# Reshaping a nanobody against a Vibrio cholerae isopeptidase

The target is the CD-NTase/cGAS isopeptidase of Vibrio cholerae serotype O1.

Target sequence: MMSDVELVFKDESDCLVVIMGHVVTRLLSYRQLHHLTPESAGVLIGERRGQHLVVCDISEPGSGDIRQRCRVDRRGVHHQSRVNEAFERSAGTHLYLGEWHTHPEDRPFPSATDRHSWRRNIVSDESMLLLIVGRKDFWLGKKERELITVFKKIES

Starting nanobody, numbered sequentially rather than by an antibody scheme: QLQLVESGGGLVQAGGSLRLSCTASGSTDYMGWFRQGPGKEREFVAYISSNGGRTYYADSVKGRFTISRDNAKNTLYLQMNSLKSEDTAVYYCAAVGLGTLFQRVWGKGTRVTVSS

Predicted complex (target, then binder):
């Protein structure tokens, strides 16, 4: 393991989100570094520790998904299977925490399409993470009902 | 919007039994029971897969609690036997709606009080 550096984010309410280093490495492998690289998407998996969250795993794109440069649809059954496996392996402590997808720009920001999709499709009673992986940076938000709040990455 | 309504809570003597029910307003995938005791965080109790073929229990309830479901009635059950004072909590139903397999919704809870 050459460099497995975790990411830590914090919002204005001191909610911490930790993305474990091996997850960061996998997310970075999906960056749209070339103009033909399709958009990638999956789900975030991990545990809730009070108001804080630890992302321990992800699902990744698979054959059942729709993937294009600027569009991805997580239709493959493997996303649900990954969540179920994590839940079962952890005896119920690892859960679906939200979603991730890539953007082709360096410093990602939610599009109108992203916001519309989240409003329609993310309806949990729990806070859900919204992660966008850009070429050089990340954007992380949290959806709680209809409110989206933004995290800041913490310097180590 | 999937909605969950729990029932069956109440006051029961230690060593006694109680059965909780949770009715969902539509079809569900995974369903489970959680509980929150006084001054404590909400904790996992039991979990059942959509077809009932897989069940999981917290160590503290294994052998005493049984989770089951009736998909024709969209209803989840928790049979609680050999109740202890530490089982006193508000019990919450949780479910993932069919077609929203990644998102959990919660009921409002039903109170269980176990007297010594």
């Amino acid at each position: 393991m050459m460099s497995d550096v975790e990411l830590v984010f914090k919002d204005e309410s001191d909610c911490l989100v930790v993305i474990m280093g091996h997850v960061v490495t996998r997310l970075l492998s999906y960056r749209q570094l070339h103009h033909l690289t399709p958009e990638s998407a999956g789900v975030l998996i991990g545990e809730r520790r009070g108001q804080h969250l630890v992302v321990c795993d992800i699902s990744e794109p698979g054959s059942g998904d729709i993937r294009q440069r600027c569009r991805v649809d997580r239709r493959g059954v493997h996303h649900q299977s990954r969540v179920n496996e994590a839940f079962e392996r952890s005896a119920g402590t690892h859960l679906y925490l939200g979603e991730w997808h890539t953007h082709p720009e360096d410093r990602p920001f939610p599009s109108a399409t992203d916001r519309h999709s989240w409003r329609r499709n993310i309806v949990s009673d729990e806070s859900m993470l919204l992660l966008i992986v850009g070429r050089k940076d990340f954007w992380l938000g949290k959806k709680e009902r209809e409110l989206i709040t933004v995290f800041k990455k913490i310097e180590s | 919007q999937l909605q969950l309504v729990e029932s069956g809570g109440g006051l029961v003597q230690a060593g006694g039994s109680l059965r909780l029910s949770c009715t969902a307003s539509g079809s569900t995938d995974y369903m489970g029971w959680f509980r929150q005791g006084p001054g404590k965080e909400r904790e996992f109790v039991a979990y059942i897969s959509s077809n009932g073929g897989r069940t999981y229990y917290a160590d503290s309830v294994k052998g005493r609690f049984t989770i089951s479901r009736d998909n024709a009635k969209n209803t989840l059950y928790l049979q609680m036997n050999s109740l202890k004072s530490e089982d006193t909590a508000v019990y919450y139903c949780a479910a993932v709606g069919l077609g929203t397999l990644f998102q959990r919704v919660w009921g409002k809870g039903t109170r269980v009080t176990v007297s010594s």

All structures and outcomes here are computed predictions, untested by experiment.

## Around target F87, E88 and E126

Does Y47M/L101T/R104K send binding up, down or nowhere? The binder's Y47 rests on target F87 and its L101 on target Q80, while its R104 touches target L95 and forms a salt bridge with E126.

Down, the prediction says, so the starting design remains the template, the best so far and the base for the next mutant. This mutant cannot be placed reliably on the target, and no single change can be blamed.

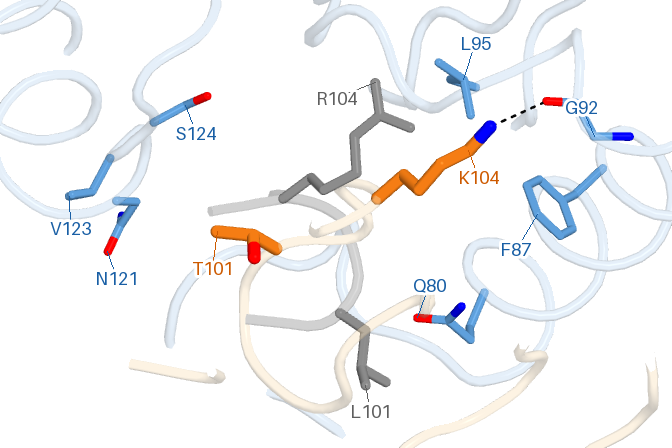
R104K and L101T near target Q80, L95 and S124, with old side chains in gray, new ones in orange and target residues in blue. Dashes in these pictures mark polar contacts in a single prediction; the text follows the consensus of the predictions, so the two can differ.

Does R54Y/Y56H/R104N improve affinity? The binder's R54 and Y56 both lean on target E88, and its two arginines form salt bridges with target E88 and E126.

No, predicted affinity drops, and the template stays. Again the binding position is uncertain. Both mutants so far replace R104, hinting that this arginine matters, though neither isolates it.

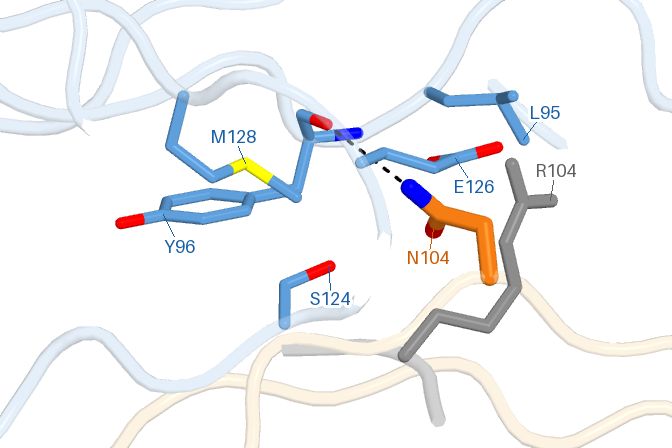
R104N beside target L95, S124 and E126.

## The CDR3 loop and target Y96

Should F102G be kept or tossed? In CDR3, the binder's third binding loop, F102 lies against target V43 and Y96 on the strands and H79, Q80 and V83 on a helix.

Kept: modelled binding improves, making this the template. Glycine only grazes the site, but the binder's L101 now reaches target V43, R74 and Y96, and its V105 meets target D125. Removing the ring may let the loop settle with its neighboring leucine on that largely hydrophobic patch.

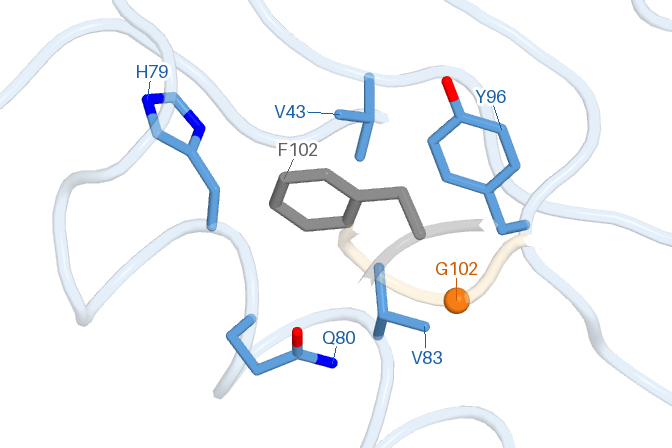
F102G among target V43, H79, Q80, V83 and Y96.

Is binding increased, decreased or unchanged by Q103P? The glutamine touches target Y96 and I122 and hydrogen-bonds to the target backbone at N121, V123 and S124.

Predicted binding is decreased, so Q103 stays. Proline contacts target Y96, I122, S124 and M128, but those hydrogen bonds vanish, the binder shifts, and its R104 and W106 each lose a backbone hydrogen bond. Proline's rigidity probably distorts this stretch.

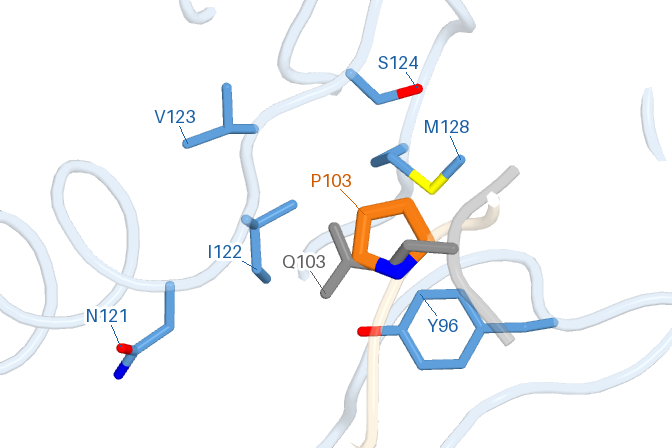
Q103P with target Y96, N121 through S124, and M128.

Up, down or flat after L101Y? The leucine sits against target V43, R74, Q80 and Y96, with its backbone hydrogen-bonded to Q80.

Roughly flat in the prediction, and the template holds. Tyrosine adds contact with target H79 and a hydrogen bond to the backbone of R74, while the binder's R104 leaves target L95. The site seems to accept a ring without rewarding it.

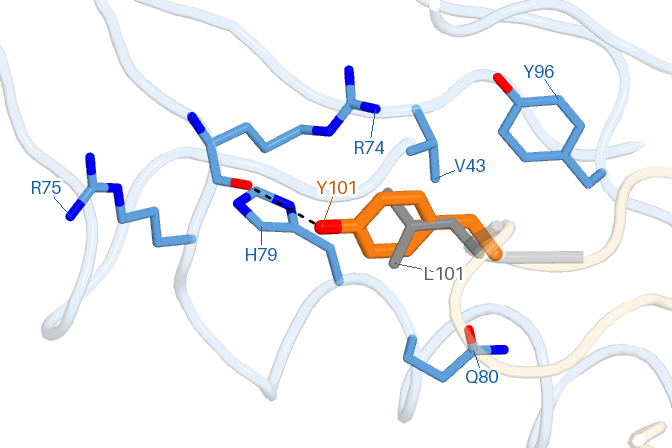
L101Y among target V43, R74, H79, Q80 and Y96.

## The target's helix face and the loop around S124

Does D29W/V96L/L98P/T100K improve affinity? The binder's D29 only brushes target Q80 and N84, and its T100 target Y96 and V123. Its V96 and L98 have no lasting contact.

Yes, computed affinity improves, and all four changes enter the template. The binder shifts, laying W29 on target N84, F87 and E88, and its L96 on target F87 and L95. Its P98 and K100 merely skim target Q80. Covering the hydrophobic F87 is a plausible reason, but the credit belongs to the group.

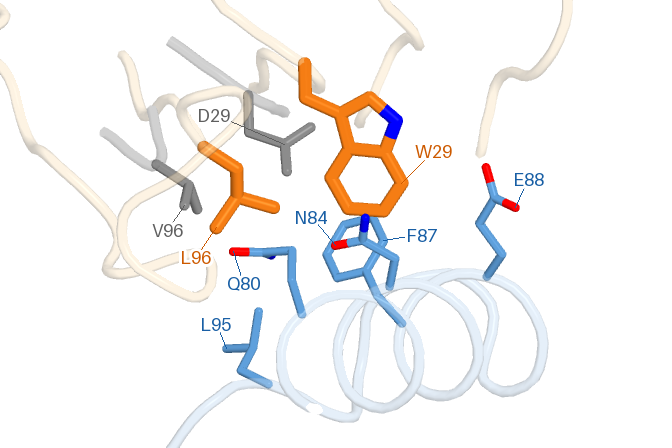
D29W and V96L beside target N84, F87, E88 and L95.

Is Q103L one to keep or toss? Here the glutamine touches target Y96 and hydrogen-bonds to the backbone of target N121 and V123.

Toss, as binding is expected to worsen. Leucine contacts target Y96 and M128 but cannot make those bonds, and the binder's R54 loses its salt bridge to target E88. Either loss might account for the decline in this template.

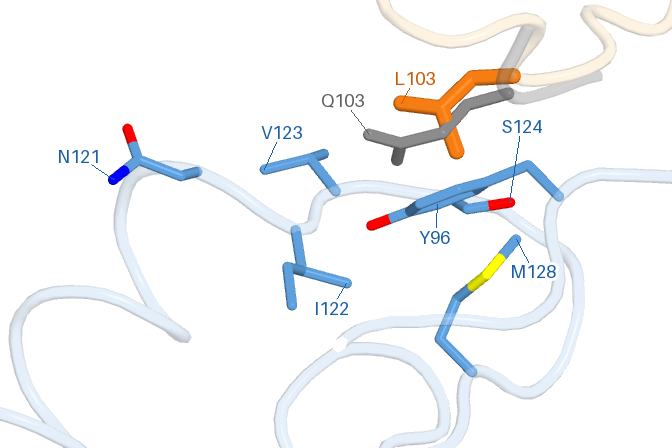
Q103L near target Y96, N121, V123 and M128.

Does W29S/L96V/K100T increase binding, decrease it or leave it unchanged? The binder's W29 and L96 both cover target F87, while its K100 hardly reaches target Q80.

It decreases predicted binding, and the template stands. Neither S29 nor V96 holds a steady target contact, and T100 only grazes target Y96 and V123. This supports the value of covering F87, without separating the changes.

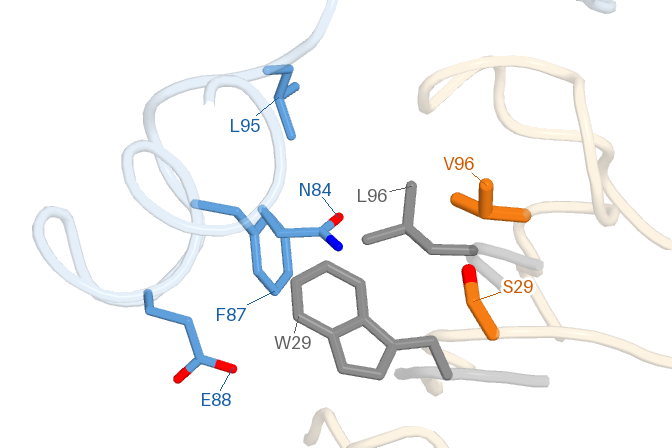
W29S and L96V with target N84, F87, E88 and L95.

Is binding up, down or flat with R54K/L101Y/Q103L? The binder's R54 pairs with target E88, its L101 nestles against target V43, H79, Q80 and Y96, and its Q103 bonds to the target's loop backbone.

About flat, as modelled, so nothing carries forward. K54 keeps the salt bridge, Y101 adds contact with target V83 and a hydrogen bond to R74, and L103 touches target Y96 and M128. The companion changes apparently offset the cost of Q103L, perhaps by preserving the salt bridge.

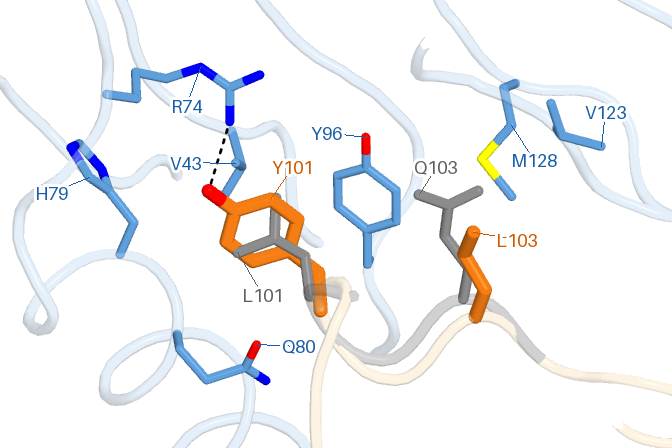
L101Y and Q103L near target R74, Q80, Y96 and M128.

Can R54K/G97L/Q103L improve affinity? The binder's R54 and Q103 start with the same salt bridge and hydrogen bonds, and its G97 has no stable target contact.

Yes, predicted affinity rises, and this becomes the template. K54 pairs with target E88, and L103 rests on target Y96 and S124. L97 still makes no steady contact, so the contacts do not explain the gain. Replacing a flexible glycine might help shape the loop.

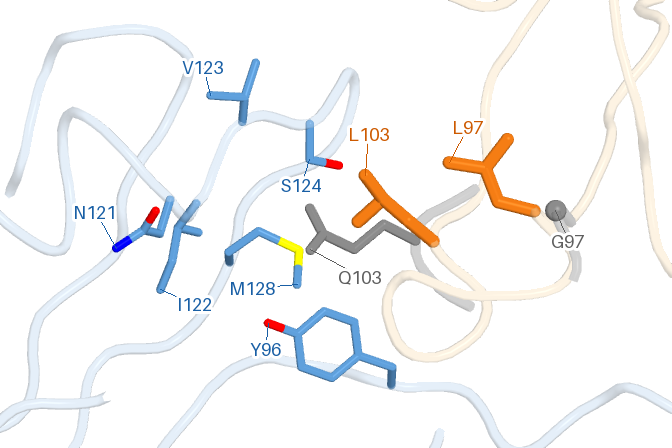
Q103L and G97L with target Y96, S124 and M128.

## Along the helix from target Q80 to E88

Keep or toss K100G/L101Y/L103A? The binder's K100 skims target Q80 and Y96, its L101 occupies the patch around target V43, and its L103 meets target Y96 and S124.

Either would do: expected binding is about the same, and the template is retained. G100 and A103 make only glancing contact, while Y101 adds target R74 and V83. The larger ring may compensate for the smaller residues, or leucine at 103 may contribute little.

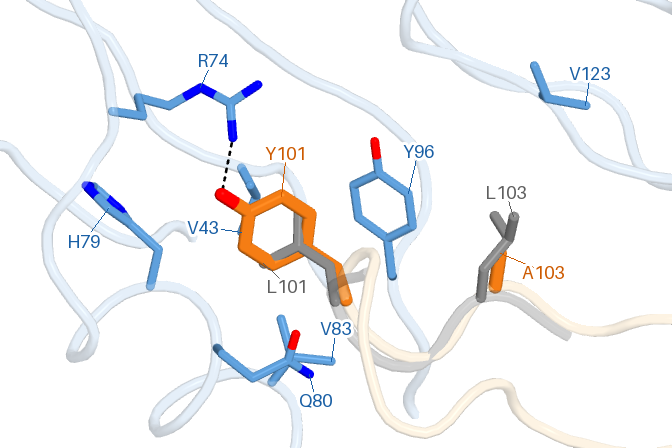
L101Y and L103A among target V43, R74, V83, Y96 and V123.

Would binding count as increased, decreased or unchanged after W29Y? The tryptophan spans target N84, F87 and E88.

Decreased, by prediction, so W29 stays. Tyrosine hydrogen-bonds to target E88 and the backbone of N84 but no longer covers F87, and the binder's L101 loses its packing against target Q80. This lone change suggests that broad aromatic contact is worth more here than extra hydrogen bonds.

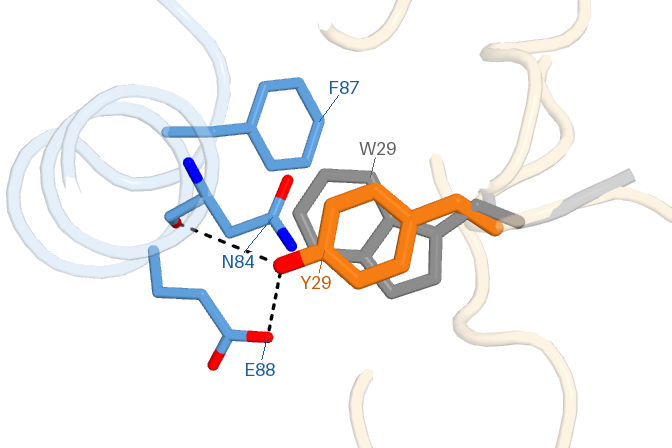
W29Y against target N84, F87 and E88.

Does K100G move binding up or down, or leave it flat? The lysine only brushes target Q80 and Y96.

Modelled binding is slightly down, and K100 stays. Glycine still grazes target Q80, so the contacts reveal little. Added loop flexibility could carry a small cost.

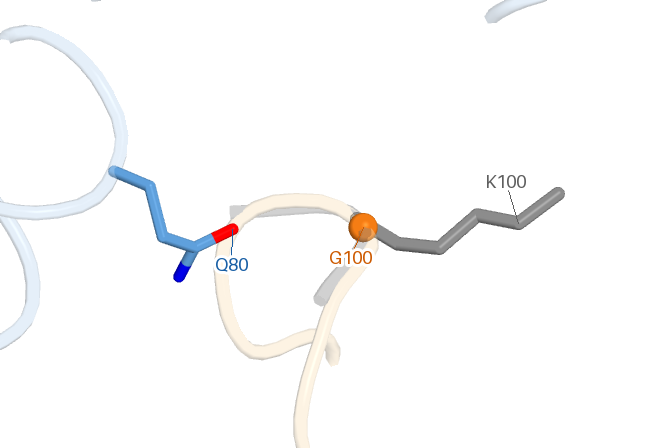
K100G beside target Q80.

Does affinity improve with S50D/L101Y/G102N? The binder's S50 has no steady contact, its L101 touches target V43, H79, Q80 and Y96, and its G102 scarcely meets target Q80.

Yes, computed affinity improves, and all three changes are kept. Y101 extends to target R74 and V83, N102 hydrogen-bonds to target Q80, and D50 finds no steady partner. The binder's R104 also regains packing against target E126. Since L101Y alone is neutral in an earlier template, the new hydrogen bond is a tempting explanation, but no mutant isolates it.

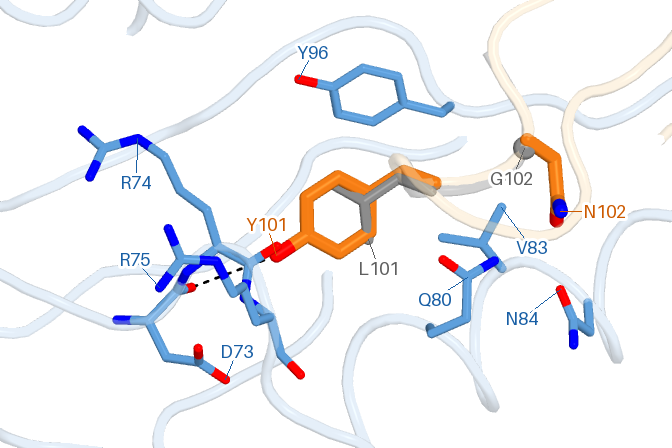
L101Y and G102N near target R74, Q80, V83 and Y96.

## The whole interface

That last mutant is the best design overall, predicted to bind far better than the start, with a confidently modelled interface.

Final sequence: QLQLVESGGGLVQAGGSLRLSCTASGSTWYMGWFRQGPGKEREFVAYISDNGGKTYYADSVKGRFTISRDNAKNTLYLQMNSLKSEDTAVYYCAALLPGKYNLRVWGKGTRVTVSS

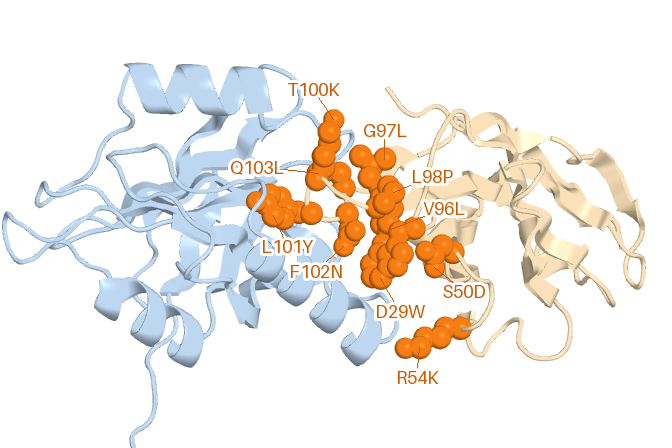
The final complex, with the target pale blue, the binder pale orange and side chains that differ from the start as orange spheres.

The predictions favor hydrophobic cover for target F87, supplied by the binder's W29 and L96 alongside Y30 and Y47. They favor leucine or tyrosine at binder position 101, against target V43 and Y96, beside a smaller residue at 102 such as glycine or asparagine. The best designs keep a positive charge at 54 for target E88, R104 for target E126, and W106 against target D125 and E126. Binder position 103 depends on context, with leucine matching or beating glutamine only alongside other changes.

The predictions argue against shrinking the binder's W29, a bulky phenylalanine at 102, proline at 103 and, mildly, glycine at 100. Replacing R104 also looks risky, though that evidence comes only from combined changes.